The target is a nucleic acid-binding protein from Salinibacter.

Target sequence: MNARPVAVYDANVLYPAQLRDLLLRLVMEDLVRPHWSDDIHDEWTRNVHSDRPNVTWDDLEYTRGEMDRAFSDARVEGHQGRLESLSLPDPTDRHVLAVAIHVGANYIVTFNLDDFPAAQLEPHGVKAIHPDGFASLLMDRDREEFIEAAAGHRGSLRKPPLSVNEYLDVLRNSGLEVTTQRLEEHRIRL

Starting nanobody, numbered sequentially along the chain: QVQLVESGGGLVQAGGSLRLSCAASGSISSNYYMGWYRQAPGKQRDFLAVIYSNDMTLYADSVKGRFTISRDNAKNTAYLQMNSLKVEDTAVYYCAAIRNGYNAPRYWGQGTQVTVSS

Here is the predicted structure of the unmutated complex.
């Protein structure tokens, strides 16, 4: 019995478009059960809008709507009642842990590991994990399915199409150093 | 500004062990993680291992099970314990400081030579 990892995607791993697309592709290939909330959506969309002047609110609202439509069980509500019982270095991150507890997640996927100390997460059975570590964990669990997901991801990028080298550079620049090095061994399948 | 200084390289027979150290001087903020890379002659620099602030580790497949990364925050030092060394492990080994967020290394050490003889 191979239960899929249950993971909350923090706003900072949804912020970069290419990393977001890969993480969602892994959900489409049934490698992970993802979760997020309106609080998480609000955070990443606000940050993209602030940082990328040519991305409109209409674009961002469309994208978050498509995520919720495609992954209808991912969006969590009702977690906010836990916020005051939680302690994290930054109180504005409590909502992410609250989502994780609410759904019984195994992981919070985040670049900001210091914001989720093990001492605060371990009582709830949750681990914070860097997106490269998470991708590598999924590849370890289901290597062939992961490679097929990455190949499908590259193949879906048509404006413009990316060569294998360009695709691997996109992943590397998205913070997936180890995963990219491991995929290099399988480049003819990408 | 951060300087990284590797030590512990040298000549070792195949099957042997070495422990590399990387001392960081200057201020290393919590915005950086430590990693190890290597470069064999005529090859690109390869990722080996990283240790994150929560002590989670990642390894390249080529060294998983043989190498162990660790750190001592009080000494501002990262370590790479290398066991069961093979001739193909011969390379210059580099310490790197990796910026929180996107994982591009920002600081490199000058490197330490590891040579594995048969």
């Amino acid at each position: 019995m191979n239960a899929r990892p249950v993971a909350v995607y923090d706003a900072n791993v949804l912020y970069p478009a290419q990393l977001r697309d890969l993480l969602l592709r892994l959900v489409m290939e049934d490698l992970v059960r993802p979760h997020w909330s309106d609080d998480i959506h609000d955070e990443w969309t606000r940050n993209v809008h602030s940082d990328r002047p040519n991305v409109t609110w209409d674009d961002l609202e469309y994208t978050r709507g498509e995520m919720d439509r495609a992954f209808s069980d991912a969006r969590v509500e009702g977690h906010q009642g836990r916020l005051e019982s939680l302690s994290l270095p930054d109180p504005t991150d409590r909502h992410v842990l609250a989502v994780a507890i609410h759904v019984g997640a195994n992981y919070i996927v985040t670049f900001n590991l210091d914001d989720f100390p093990a001492a605060q997460l371990e009582p709830h059975g949750v681990k914070a994990i860097h997106p490269d570590g998470f991708a590598s964990l999924l590849m370890d669990r289901d290597r062939e399915e992961f490679i097929e997901a990455a190949a499908g991801h590259r193949g879906s990028l048509r404006k413009p199409p990316l060569s294998v080298n360009e695709y691997l550079d996109v992943l590397r620049n998205s913070g997936l150093e180890v995963t990219t090095q491991r995929l290099e061994e399988h480049r003819i399948r990408l | 500004q951060v300087q990284l200084v590797e030590s512990g390289g040298g000549l070792v027979q195949a099957g042997g062990s070495l422990r590399l150290s990387c001392a960081a001087s200057g201020s290393i903020s919590s915005n950086y993680y430590m990693g190890w890379y290597r470069q064999a002659p005529g090859k690109q620099r390869d990722f080996l291992a990283v240790i994150y602030s929560n002590d989670m580790t990642l390894y390249a497949d080529s060294v998983k099970g043989r190498f162990t990364i660790s750190r001592d925050n009080a000494k501002n030092t990262a370590y790479l314990q290398m066991n069961s060394l093979k001739v193909e492990d011969t390379a210059v080994y580099y310490c790197a400081a990796i910026r929180n967020g996107y994982n591009a290394p920002r600081y490199w050490g000058q490197g330490t030579q590891v040579t594995v003889s048969s």

All structures and binding outcomes here are computed from predicted complexes rather than measured.

The first round examines tyrosine 102 to proline, in the binder's CDR3, and predicted binding improves. Proline rests against the same target residues as tyrosine did, Pro16, Phe111 and Ser174, while the binder's Arg106 gains a salt bridge to the target's Glu177. The small, rigid ring may steady the loop while keeping a nonpolar contact. This design becomes the baseline.

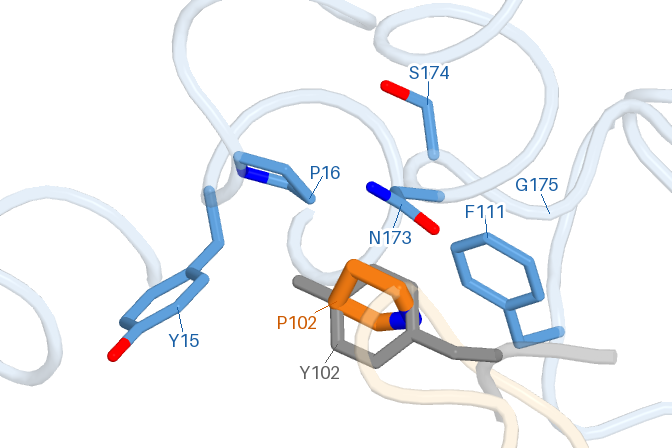
Tyrosine 102 to proline near the target's Pro16, Phe111 and Ser174, with the old side chain gray, the new one orange and target residues blue. In every panel, a dashed line is a polar contact in that particular model; the text counts only contacts that most of the models share.

After proline 102 to leucine, the binder is expected to lose affinity. Leucine finds no lasting contact with the target, the binder shifts, and its Arg106 loses the new salt bridge. Being hydrophobic is apparently not enough here, and shape seems to matter too. Proline stays.

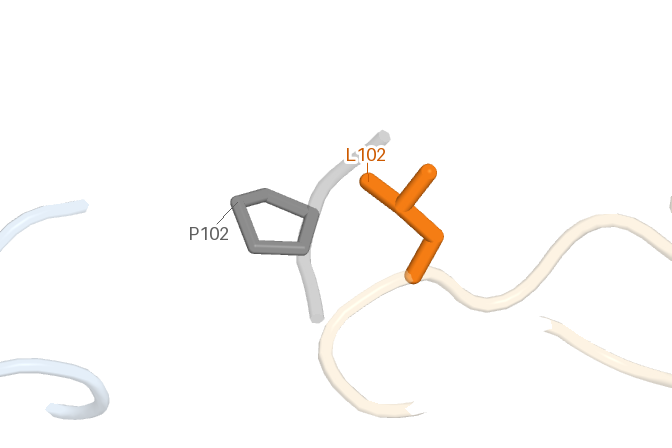
Proline 102 to leucine, with the old binder laid onto the new pose.

The binder bearing tyrosine 33 to lysine, in CDR1, underperforms the baseline in the prediction. Tyrosine only grazes the target's Glu177, and lysine just brushes His130 and Gly175, forming no salt bridge. The binder's Ser53 also loses its hydrogen bond to the target's Asp114. The charge seems to bring nothing in return, and the change is dropped.

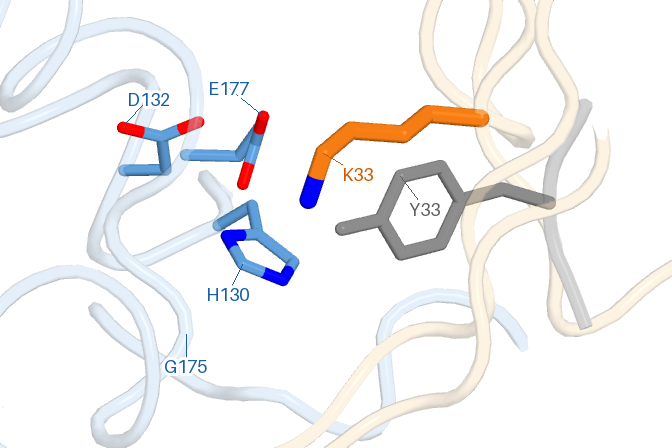
Tyrosine 33 to lysine near the target's His130, Asp132, Gly175 and Glu177.

Next comes tyrosine 52 to aspartate, in CDR2, and predicted binding falls sharply. Tyrosine lies against the target's Leu113 and His130, whereas the variant cannot be placed reliably on the target. Removing a broad ring and adding a negative charge near the target's Asp132 could both hurt. Tyrosine is retained.

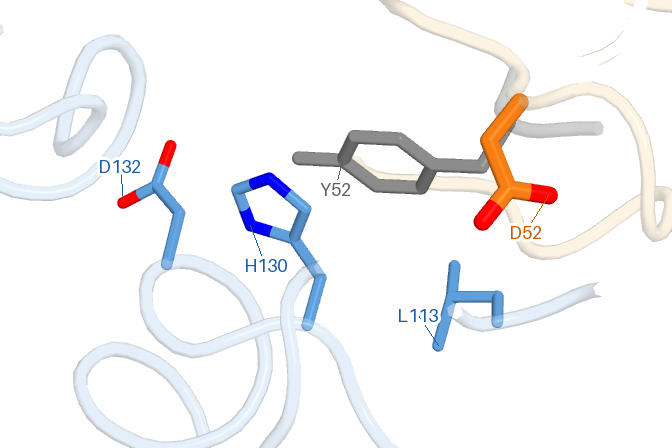
Tyrosine 52 to aspartate, laid onto the earlier pose, near the target's Leu113, His130 and Asp132.

With valine 50 to leucine, also in CDR2, modelled affinity drops below the baseline. Leucine presses against the target's Val178, which valine hardly reaches, and the binder's Asn100 gains a hydrogen bond to the target's His130. These apparent gains do not explain the loss. Valine stays.

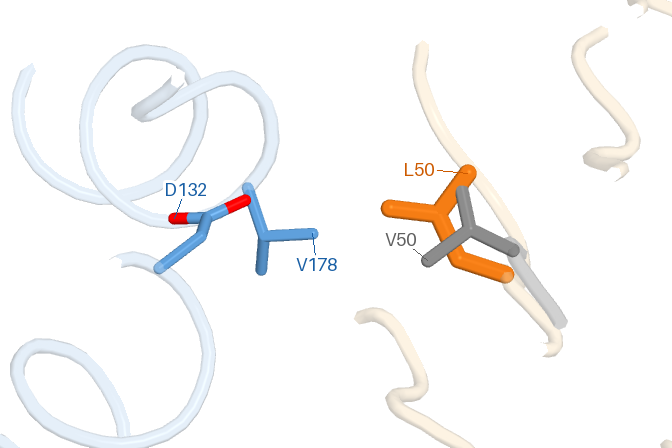
Valine 50 to leucine near the target's Asp132 and Val178.

The binder carrying asparagine 100 to arginine, in CDR3, is predicted to do far worse than the baseline. Asparagine makes only glancing contact with the target's Phe111 and His130, yet arginine leaves no trustworthy model of the complex. A long, charged side chain may simply not fit there, and it is discarded.

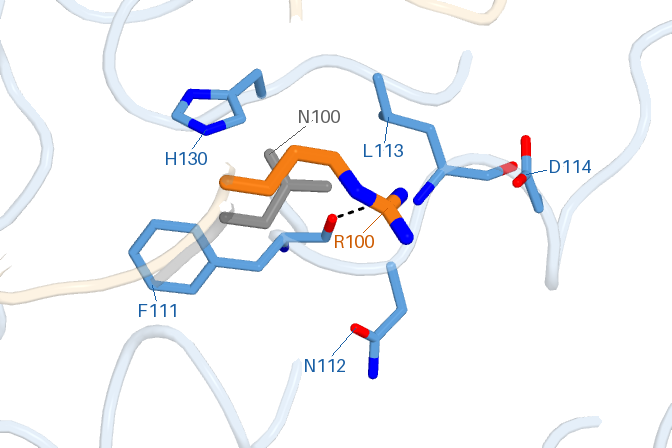
Asparagine 100 to arginine near the target's Phe111, Leu113, Asp114 and His130.

This round tests tyrosine 52 to isoleucine, which weakens predicted binding. Isoleucine keeps the contact with the target's His130 but not with Leu113. Elsewhere the binder's Ile98 and Asn100 gain contacts, while its Ser53 loses the hydrogen bond to the target's Asp114. A branched side chain is probably a poor substitute for a flat ring, so the baseline stands.

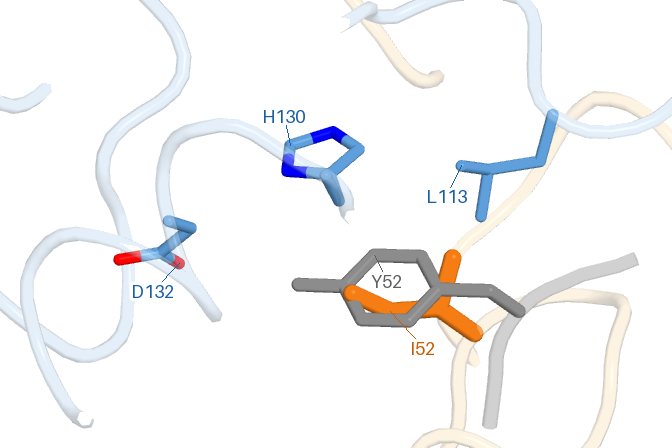
Tyrosine 52 to isoleucine near the target's Leu113, His130 and Asp132.

After methionine 56 to phenylalanine, in CDR2, the binder shows a computed gain in affinity. Methionine touches the target's Ile129 and His130, while phenylalanine keeps only Ile129. The binder's Tyr33, however, now settles against the target's His130 and Glu177 and hydrogen bonds to the backbone of Gly175. Some contacts go, including the hydrogen bond from the binder's Tyr37 to the target's Glu177. The stiffer ring may help by seating its neighbors differently. This is the new baseline.

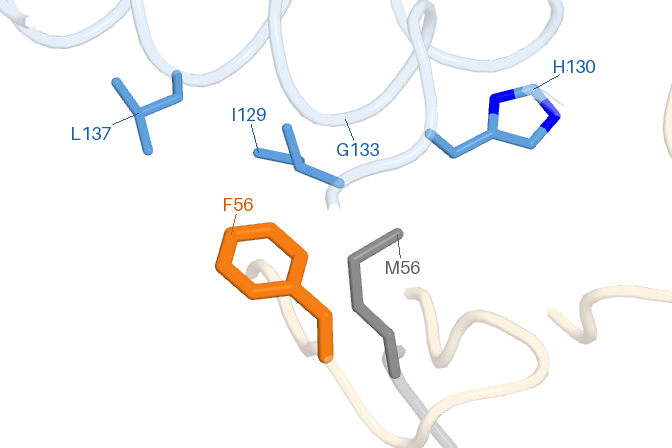
Methionine 56 to phenylalanine near the target's Ile129, His130, Gly133 and Leu137.

On this baseline, the binder bearing tyrosine 52 to aspartate fares far worse in the prediction. Tyrosine now lies across the target's His130, Asp132 and Gly133, hydrogen bonding to Asp132 and the Gly133 backbone. Aspartate again yields no dependable placement, consistent with lost packing and repulsion from Asp132. It is set aside.

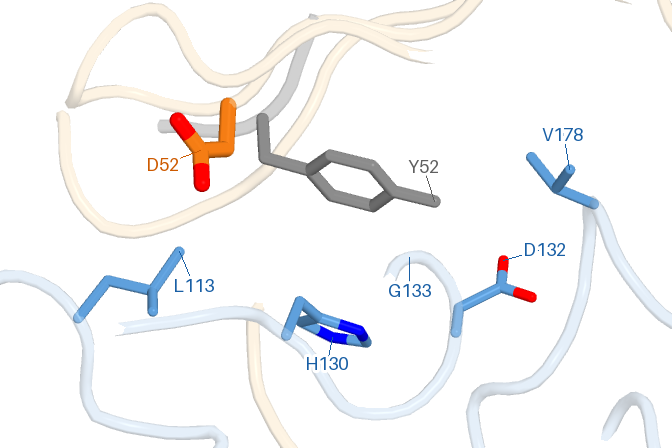
Tyrosine 52 to aspartate near the target's His130, Asp132 and Gly133.

Here the change is tyrosine 33 to arginine, and predicted binding is greatly diminished. Arginine keeps the hydrogen bond to the target's Gly175 backbone, adds one to His130 and forms a salt bridge with Asp132. But tyrosine's packing against His130 and Glu177 disappears, and the binder's Tyr52 loses its hold on Asp132. Together with the lysine result, this suggests that a ring serves better here than a positive charge. Tyrosine stays.

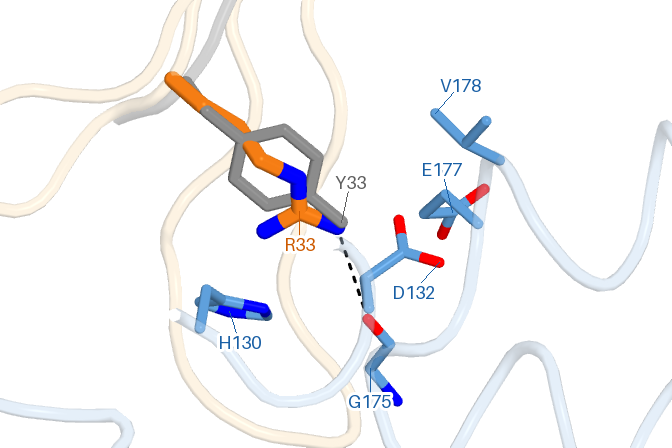
Tyrosine 33 to arginine near the target's His130, Asp132, Gly175 and Glu177.

After asparagine 54 to phenylalanine, in CDR2, a large loss in affinity is expected. Asparagine sits against the target's Leu113 and hydrogen bonds to the backbone of Ala128. Phenylalanine cannot form that bond and makes no stable contact of its own. The site seems to need a small polar group, so asparagine is kept.

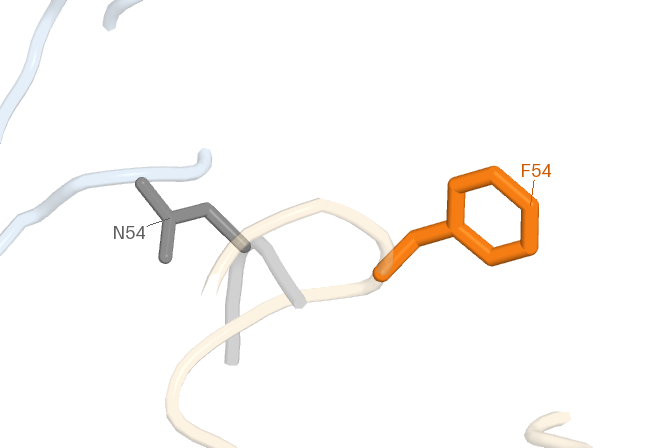
Asparagine 54 to phenylalanine, with the old binder laid onto the new pose.

The binder with proline 102 to asparagine falls far short of the baseline in the model. Proline in this baseline touches the target's Phe111 and Ser174. Asparagine keeps Ser174 but trades Phe111 for Pro16, and the binder's Tyr33 comes away from the target's Glu177. A polar, more flexible residue probably suits this largely nonpolar patch poorly, and it is not adopted.

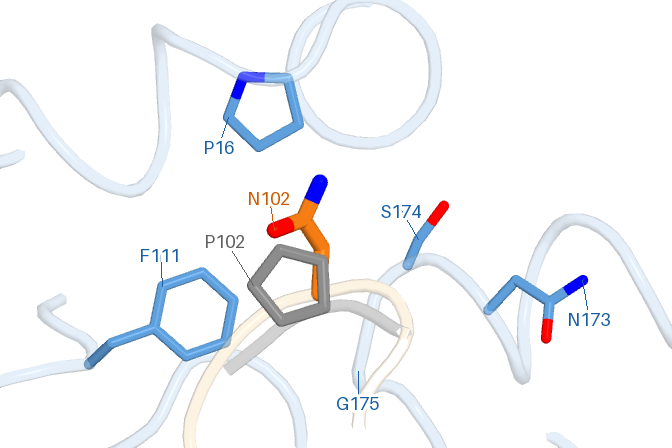
Proline 102 to asparagine near the target's Pro16, Phe111 and Ser174.

Next is glycine 101 to tyrosine, in CDR3, which leaves predicted binding about the same. Glycine only skims the target's Phe111, His130 and Gly175, whereas tyrosine leans on Phe111 and hydrogen bonds to Asn112. The binder's Asp61 also gains a salt bridge to the target's Arg143. Why these additions bring no benefit is unclear, and glycine remains.

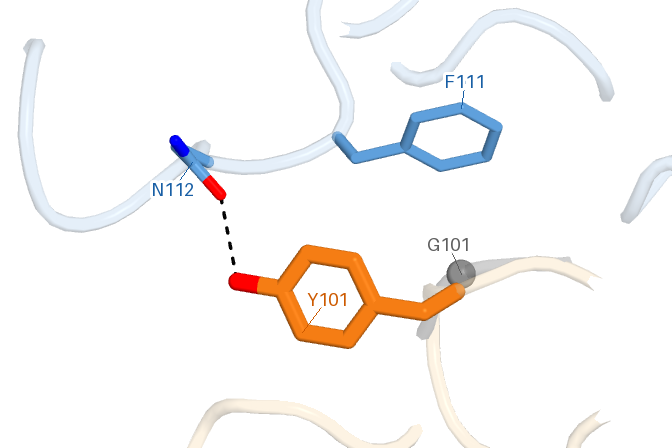
Glycine 101 to tyrosine near the target's Phe111 and Asn112.

After tyrosine 52 to phenylalanine, the binder gains predicted affinity. The ring still covers the target's His130, Asp132 and Gly133, although the hydroxyl's hydrogen bonds are gone. The binder's Tyr33 leaves the target's Glu177 and takes over the hydrogen bond to Asp132, and the binder's Phe56 reaches the target's Leu137. Given the aspartate and isoleucine results, the aromatic ring appears to be what matters here. This design becomes the baseline.

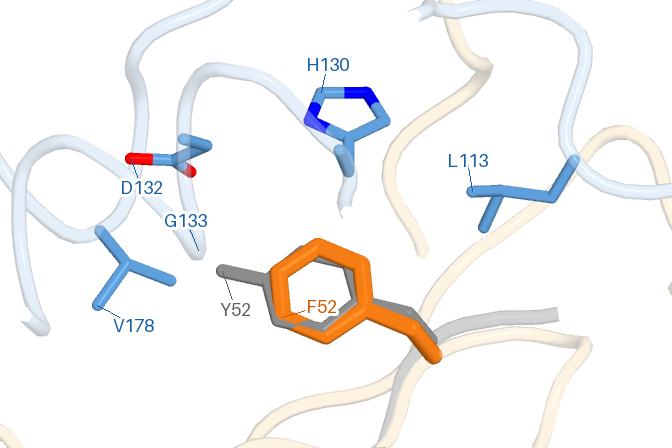
Tyrosine 52 to phenylalanine near the target's His130, Asp132 and Gly133.

The binder bearing proline 102 to aspartate is computed to bind far more weakly. Aspartate abandons the target's Phe111 and Ser174 without finding another partner. The binder shifts, and its Tyr33 loses the hydrogen bonds to the target's Asp132 and Gly175. A charge is probably costly to bury here, and the loop also gives up proline's rigidity. Proline is retained.

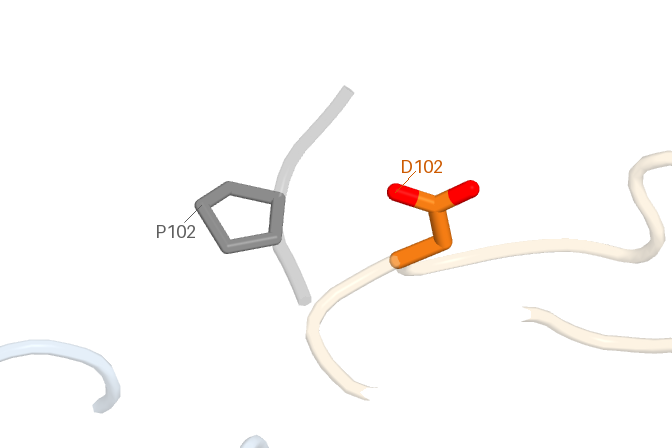
Proline 102 to aspartate, with the old binder laid onto the new pose.

This round examines asparagine 103 to tyrosine, in CDR3, and predicted binding is essentially unaffected. Both residues make a backbone-to-backbone hydrogen bond with the target's Asn173, which may explain the tolerance. Tyrosine adds packing against Asn173, while the binder's Asn100 loses its packing on the target's His130. The baseline keeps asparagine.

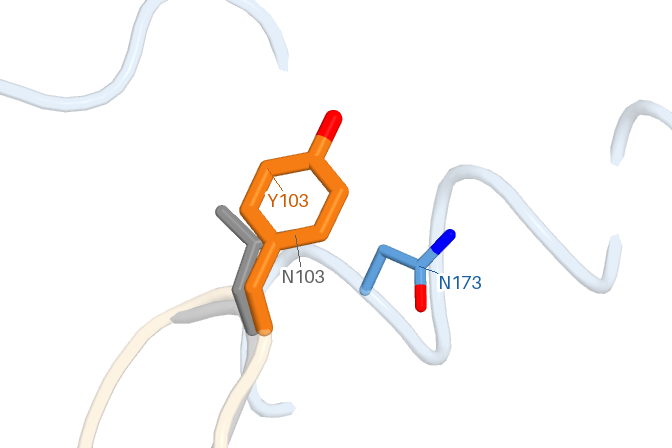
Asparagine 103 to tyrosine beside the target's Asn173.

The best design combines tyrosine 102 to proline, methionine 56 to phenylalanine and tyrosine 52 to phenylalanine. It is predicted to bind far better than the starting nanobody, with a confidently modelled interface.

Final sequence: QVQLVESGGGLVQAGGSLRLSCAASGSISSNYYMGWYRQAPGKQRDFLAVIFSNDFTLYADSVKGRFTISRDNAKNTAYLQMNSLKVEDTAVYYCAAIRNGPNAPRYWGQGTQVTVSS

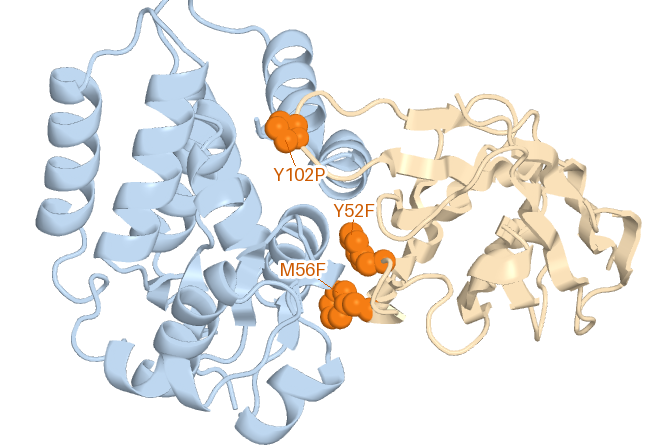
The final complex, with the target pale blue, the binder pale orange and the side chains that differ from the start as orange spheres.

For this target, the predictions favor aromatic rings around its stretch from Ile129 to Leu137. The binder's Phe52 covers the target's His130, Asp132 and Gly133, and its Phe56 meets Ile129 and Leu137. The binder's Tyr33 combines ring packing with hydrogen bonds to the target's Asp132 and Gly175 backbone. Beside these rings, the models prefer a small polar asparagine at binder position 54, bonded to the target's Ala128 backbone, and valine over leucine at position 50, against the target's Val178.

In CDR3, the predictions favor a compact, rigid proline at 102, against the target's Phe111 and Ser174, and asparagine over arginine at 100. Positions 101 and 103 each accept tyrosine without benefit. The binder's Phe47, on the target's Val178 and Arg182, and its Arg106, paired with Glu177, also line the interface, though neither was varied.

The models argue against positive charge at binder positions 33 and 100, aspartate or isoleucine at 52, a bulky ring at 54, and leucine, asparagine or aspartate at 102. An extra contact or salt bridge is no guarantee of a predicted gain, so each change is best judged together with what happens to its neighbors.